Editing a nanobody against a VRR-NUC domain protein

The target, a VRR-NUC domain-containing protein from Bacteroidota: MQKEKKQSEDKIQSDCYVWFHNTYPTLRGLLCYNLNNSKNKIDGARNKAKGLIAGRSDMVLYYQSKAFMIEFKTSDGVQSAGQKDWQWLVTSNGFQYHIIRSLPEFQSLILSILK

The starting binder, a 125-residue nanobody: QVQLQESGGGLVQPGGSLRLSCAASGLTSSIRNMGWFRQAPGKEREFVAMIRWSTGSTDYADSVKGRFTISRDNGKNTVYLQMDSLKPEDTAVYYCAALVVYYRSGGSEVYETSWGQGTQVTVSS

The two are predicted to dock like this:
């Protein structure tokens, strides 16, 4: 069911964040969660007026003057149109965009970045 | 891993036409989008047009809609930008861009933009 797939992305994201938080206490705060969804039309309009853009990456890691865009997906998850537009925007501005489908993938990425 | 080579720039009078080409080589299976950006002297680089590899769908900046057409060669990794009704305001270095994916050890997907060297377009009487 659709609800179970979304919870699975949430689970992957949560596991990755908790691992990062516990493993790198000196880097806490540099892995930022981007709230990209609104609960209703009124809330959505207010958030959009404050600069919320649908499709922004789930998380951003800031490290050594760089930013790394991180999108979480289930193993069969696909990007939305808004996520593809965001991907084009950030990569054309020189940022890397990463799709992460598991905790081990996230761990490998972080270890590569922190080298 | 993807190299982009532009051609077709030059000097043209207002109202004229030019056709830019961009040939991709290397790991061309990694390409997901191709497109064009431009940069006039003293200005930031701006989006012009793009074509999505999987669907063939296109998108254009408002300033060029109806005058510019992006297209892709069948069976090849070449894109074209047909520029008609050129104006002095179109004067810029035009850059080919490709959105590319590569896979890290551990299986994660990484997306970056590869850039060509640029080709000068000058619209002047």
């Amino acid at each position: 069911m659709q609800k179970e797939k979304k919870q699975s992305e949430d689970k992957i994201q949560s596991d990755c964040y908790v691992w990062f938080h516990n493993t790198y206490p000196t880097l806490r705060g540099l892995l930022c969660y981007n709230l990209n969804n609104s609960k209703n039309k009124i809330d959505g309009a207010r958030n959009k007026a404050k600069g919320l853009i649908a499709g922004r990456s789930d998380m951003v890691l800031y490290y050594q003057s760089k930013a790394f865009m991180i999108e979480f997906k289930t193993s069969d998850g696909v990007q939305s149109a808004g996520q593809k537009d965001w991907q084009w925007l950030v990569t054309s501005n020189g940022f890397q965009y990463h799709i992460i489908r598991s905790l081990p993938e996230f761990q490998s990425l972080i270890l590569s970045i922190l080298k | 891993q993807v190299q982009l080579q532009e051609s077709g720039g030059g000097l043209v009078q207002p109202g004229g036409s030019l056709r830019l080409s961009c040939a991709a080589s290397g790991l061309t299976s990694s390409i997901r989008n191709m497109g064009w950006f431009r940069q006039a002297p003293g200005k930031e680089r701006e989006f012009v047009a793009m074509i999505r590899w999987s669907t063939g769908s296109t998108d254009y900046a408002d300033s060029v809609k109806g005058r510019f057409t992006i297209s892709r060669d069948n069976g090849k990794n070449t894109v074209y930008l047909q520029m008609d009704s050129l104006k002095p305001e179109d004067t810029a270095v035009y850059y080919c861009a490709a959105l590319v994916v590569y896979y890290r050890s551990g299986g994660s997907e990484v997306y970056e933009t590869s850039w060509g060297q640029g080709t000068q377009v000058t619209v002047s009487s």

The site on the target combines a helix carrying Gln87, Trp88, Thr91 and Ser92, a strand running from Tyr97 to Ile99, and a second helix carrying Glu105, Ser108, Leu109 and Ser112. The nanobody starts with several side chains around Trp88 and its CDR3 loop lying along the strand. Numbering is sequential along each chain, not by an antibody scheme.

All structures and binding effects here come from computation, not experiment. Each trial edits the baseline, the best design so far, and is compared with it.

Trial 1 is E109D. The binder's Glu109, in CDR3, pairs its backbone with the target's Ile99, packs against that residue and forms a salt bridge with the target's Arg101. The variant is a poorer predicted binder, with no reliable pose. Aspartate keeps the charge but is one carbon shorter, so it may struggle to reach the arginine while the backbones stay paired.

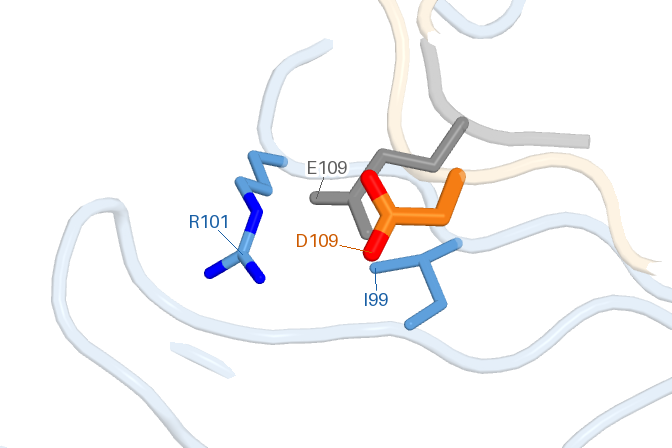
E109D overlaid on the earlier pose near the target's Ile99 and Arg101, with the old side chain gray, the new one orange and target residues blue. The close-ups each come from a single predicted structure, whose polar contacts are dashed; the discussion ignores those that don't recur across predictions.

Trial 2 combines R32F, S105G and E109A. The binder's Arg32, in CDR1, has no steady contact, its Ser105 makes a backbone hydrogen bond to the target's Ser108, and Glu109 holds the target's Ile99 and Arg101. Predicted binding is weaker, and the complex cannot be placed with confidence. Alanine cannot form the salt bridge, a plausible cost, though the other edits may contribute.

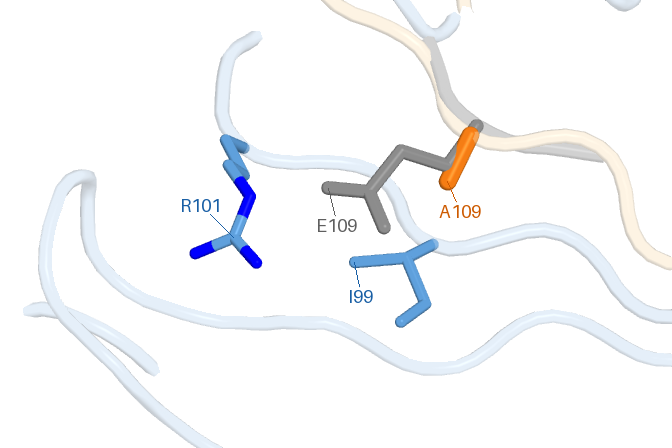
E109A overlaid on the earlier pose, with the target's Ile99 and Arg101.

Trial 3 makes L99I in CDR3, where the binder's leucine rests on the target's Gln87, Trp88 and Thr91. This gives a poorer predicted binder without a dependable pose. Isoleucine is the same size but branches next to the backbone, so shape probably matters here as well as hydrophobicity.

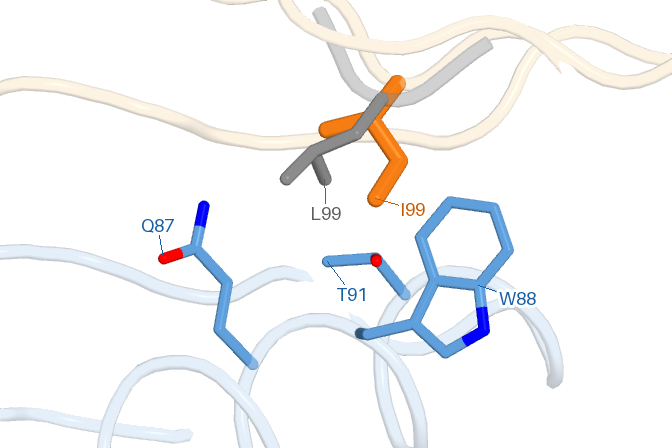
L99I beside the target's Gln87, Trp88 and Thr91.

Trial 4 is A97I, at the base of CDR3, where alanine only grazes the target's Trp88. The result is a better predicted binder and becomes the baseline. Ile97 packs on the target's Trp88 and Ser92, and the pose shifts. The binder's Arg32 picks up the target's Gln79, Lys84 and Gln87, while its Phe37, Leu99 and Arg104 each lose a packing contact. Added hydrophobic contact may help, but so may the rearrangement.

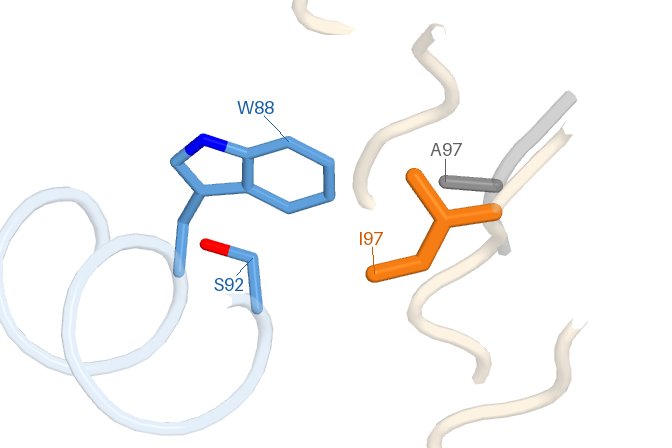
A97I with the target's Trp88 and Ser92.

Trial 5 pairs S108G with T113M, both in CDR3. In the baseline, the binder's Ser108 has no steady partner and Thr113 just brushes the target's Thr91. Predicted binding is stronger, and both edits are carried forward. Gly108 makes a backbone hydrogen bond to the target's Glu105, and Met113 spreads over the target's Trp88, Thr91 and Ser92. The pose shifts again, bringing the framework's Phe47 onto Trp88 and breaking a salt bridge between the binder's Arg52 and the target's Asp85. Glycine may ease the turn of the loop and methionine may fill space along the helix, but their effects cannot be separated.

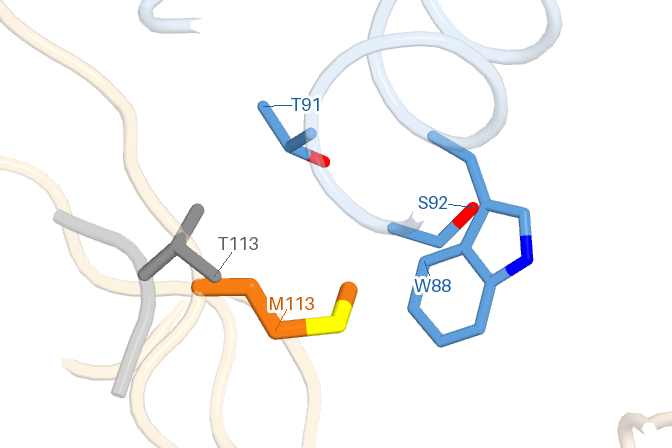
T113M with the target's Trp88, Thr91 and Ser92.

Trial 6 tries Y111N. The binder's Tyr111 packs on the target's Gln87, Tyr97 and Ile99 and pairs its backbone with Tyr97. The variant is a much poorer predicted binder. It takes a different pose, in which Asn111 hydrogen bonds to the backbone of the target's Tyr97 and Ile99 and packs on His98. Those bonds apparently cannot replace a large ring lying between helix and strand.

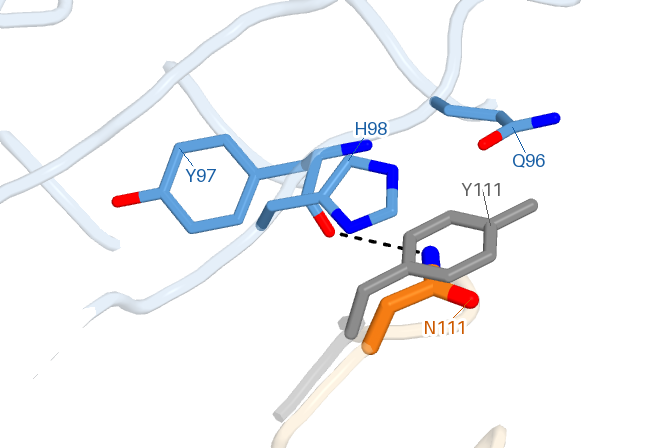
Y111N with the old binder overlaid on the new pose, near the target's Gln96, Tyr97 and His98.

In trial 7, L99G removes the binder side chain that sits on the target's Gln87, Trp88 and Thr91. Predicted binding is weaker. Gly99 makes no steady contact, which likely leaves part of the helix uncovered.

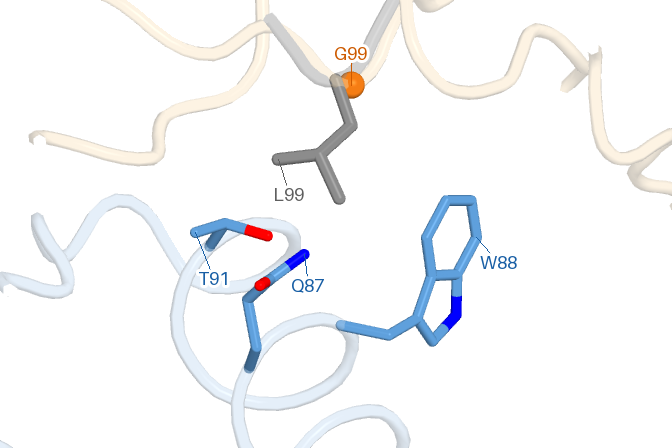
L99G with the target's Gln87, Trp88 and Thr91.

Trial 8 is I97W, replacing the binder isoleucine that packs on the target's Trp88. Predicted binding is far weaker, and no trustworthy pose emerges. The space seems to accept alanine or isoleucine but not a bulky double ring.

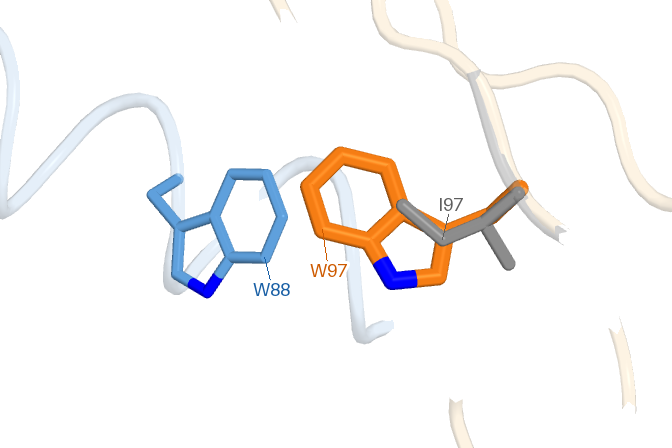
I97W overlaid on the earlier pose, beside the target's Trp88.

Trial 9 makes S54T in CDR2, where serine has no lasting contact with the target. Predicted binding is essentially unchanged, and the baseline stays. Threonine finds no partner either, as expected for a small change away from the interface.

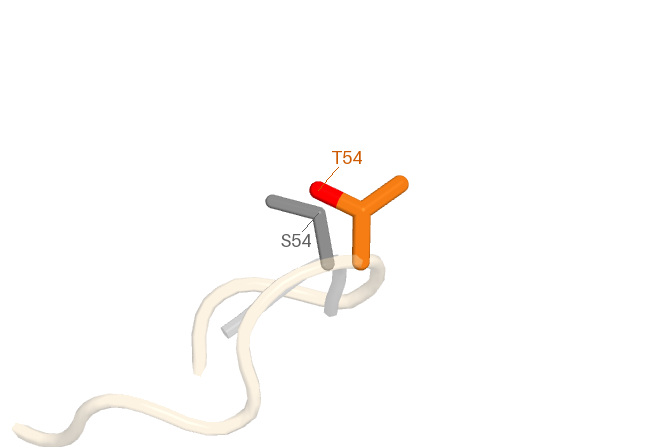
S54T, with no target residue close enough to draw.

Trial 10 combines R32K and G107L. The binder's Arg32 by now has no steady contact, and Gly107 in CDR3 lightly touches the target's Glu105. The pair makes a much poorer predicted binder whose pose is uncertain. Leucine could crowd the second helix or strain a turn that suits glycine, although R32K is not ruled out.

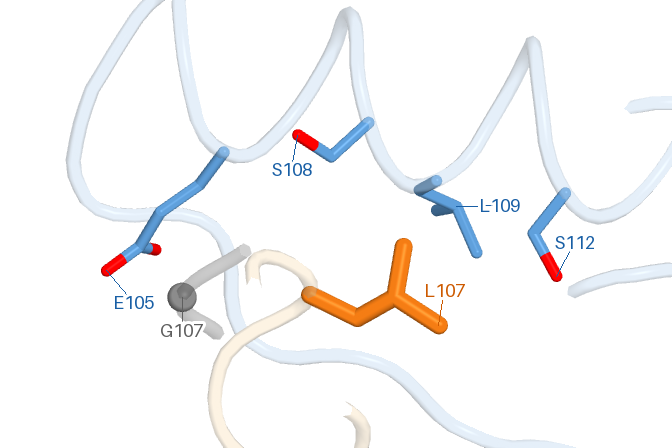
G107L near the target's Glu105, Ser108, Leu109 and Ser112.

Trial 11 brings together M34V, S54T and I97A. The binder's Met34, in CDR1, and Ser54 have no steady contacts, while Ile97 packs on the target's Trp88. This is a better predicted binder, and all three edits enter the baseline. Val34 grazes Trp88, and neither Thr54 nor Ala97 holds a contact, so the contacts do not explain the gain. Isoleucine at 97 helped earlier but is dispensable in this setting, perhaps because Met113 now covers the same target residues.

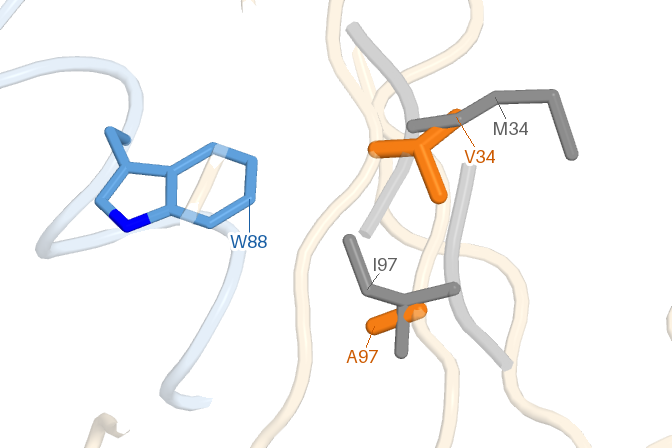
I97A and M34V with the target's Trp88.

Trial 12 applies M50I, L99Y and E109V. The binder's Met50, in CDR2, packs on the target's Trp88, Leu99 covers the same helix, and Glu109 engages the target's Ile99 and Arg101. Predicted binding is much weaker, with no settled pose. Valine gives up the salt bridge while the other edits reshape the packing around Trp88, and any of them could be responsible.

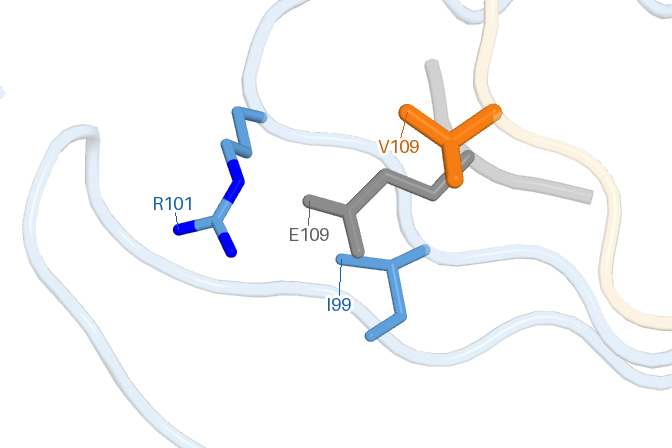
E109V overlaid on the earlier pose, with the target's Ile99 and Arg101.

Trial 13 changes three CDR3 residues with L99F, R104N and Y111V. Leu99 lies on the Trp88 helix, and Tyr111 spans that helix and the strand. Arg104 hydrogen bonds to the target's Ser108 and Ser112 and packs on its Leu109. Out comes a far poorer predicted binder that cannot be positioned reliably. Asparagine lacks arginine's reach, valine has no ring and phenylalanine is bulkier than leucine, so there are three possible causes.

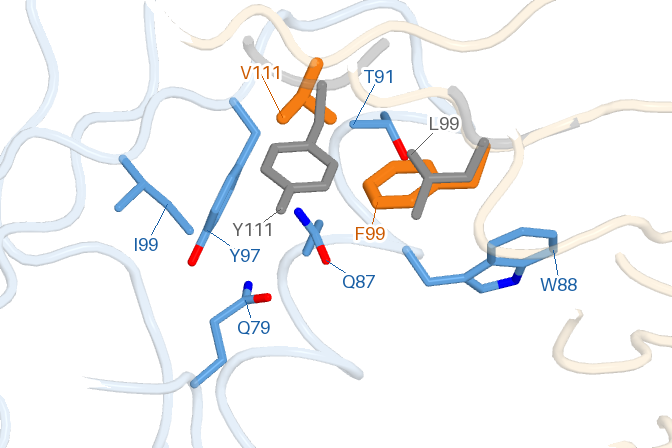
Y111V and L99F overlaid on the earlier pose, near the target's Gln87, Trp88, Thr91, Tyr97 and Ile99.

Trial 14 is G107A, G108Y and Y111F. Both binder glycines skim the target's Glu105, Gly108 also brushes its Ile99, and Tyr111 packs between helix and strand. Predicted binding is far weaker. Phe111 keeps the tyrosine's contacts and Ala107 touches the target only lightly. Tyr108, however, lands on the target's Ser108, Leu109 and Ser112, and the binder's Arg104 loses its hold on the first two. Displacing the arginine may cost more than the new ring supplies.

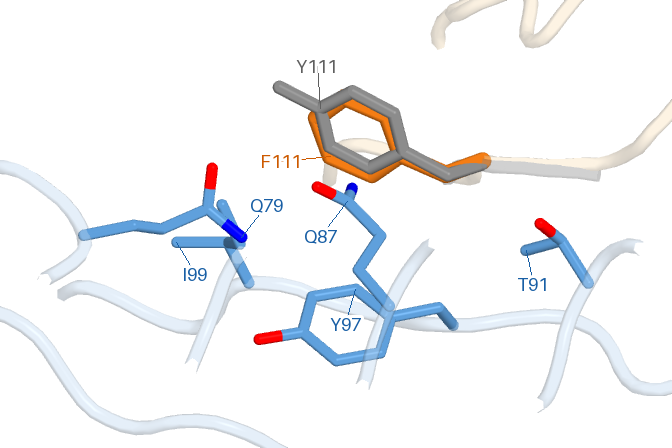
Y111F with the target's Gln79, Gln87, Thr91, Tyr97 and Ile99.

Trial 15 pairs E109P with M113T. The binder's Glu109 binds the target's Ile99 and Arg101, and Met113 covers its Trp88, Thr91 and Ser92. The variant is a much poorer predicted binder, lacking a credible pose. Proline has neither a charge nor a backbone NH for strand pairing, and threonine is shorter than methionine, so both edits may hurt.

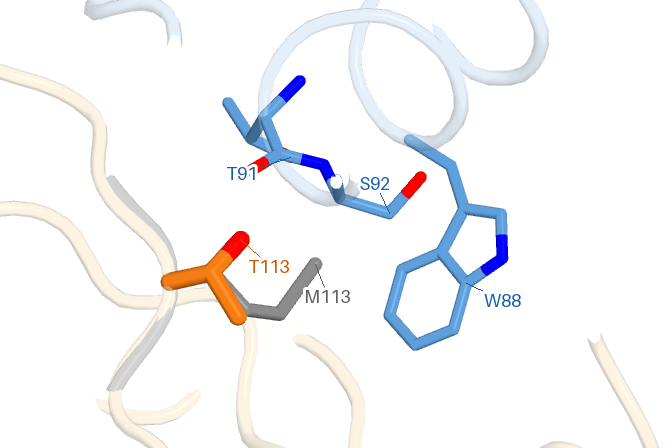
M113T overlaid on the earlier pose, with the target's Trp88, Thr91 and Ser92.

Trial 16 combines R104L and G108Y. The binder's Arg104 grips the target's Ser108, Leu109 and Ser112, while Gly108 is in faint contact with its Ile99 and Glu105. Predicted binding is much weaker. Leu104 has no steady contact, and Tyr108 packs on the target's His98, Ile100, Glu105, Ser108 and Leu109. As in trial 14, the added packing seems not to repay the loss of the arginine's hydrogen bonds.

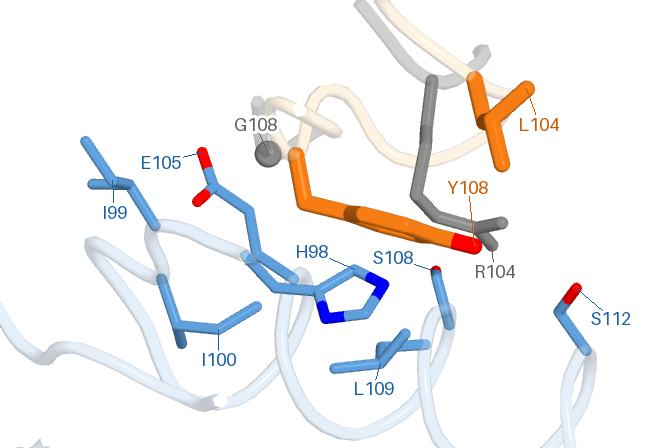
G108Y and R104L near the target's His98, Ile100, Glu105, Ser108, Leu109 and Ser112.

The best design overall comes from trial 11: QVQLQESGGGLVQPGGSLRLSCAASGLTSSIRNVGWFRQAPGKEREFVAMIRWTTGSTDYADSVKGRFTISRDNGKNTVYLQMDSLKPEDTAVYYCAALVVYYRSGGGEVYEMSWGQGTQVTVSS

It differs from the start by M34V, S54T, S108G and T113M. It is a far better predicted binder than the starting nanobody, though its modelled interface is only moderately confident.

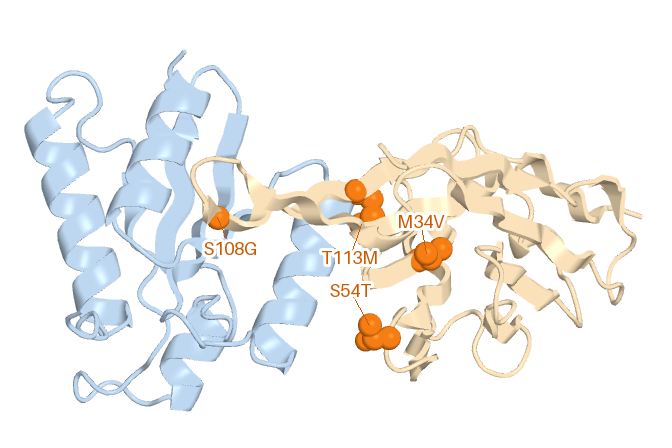
The final complex, with the target pale blue, the binder pale orange and side chains that differ from the start as orange spheres.

The predictions favor a close, mostly hydrophobic fit around the target's Trp88, supplied by the binder's Asn33, Phe37, Phe47, Met50, Leu99 and Met113. Position 99 does best as leucine, and 97 takes alanine or isoleucine depending on its surroundings. Along the target's strand, they favor backbone pairing, an aromatic ring at binder position 111 and a glutamate at 109 that reaches the target's Arg101. At the second helix, they favor the long, hydrogen-bonding Arg104 with glycines at binder positions 107 and 108, though these were only changed alongside other edits. Designs are predicted to fare worse when they shorten Glu109, reshape Leu99, lose the ring at 111 or put bulk at 97, and probably when they crowd the glycine turn.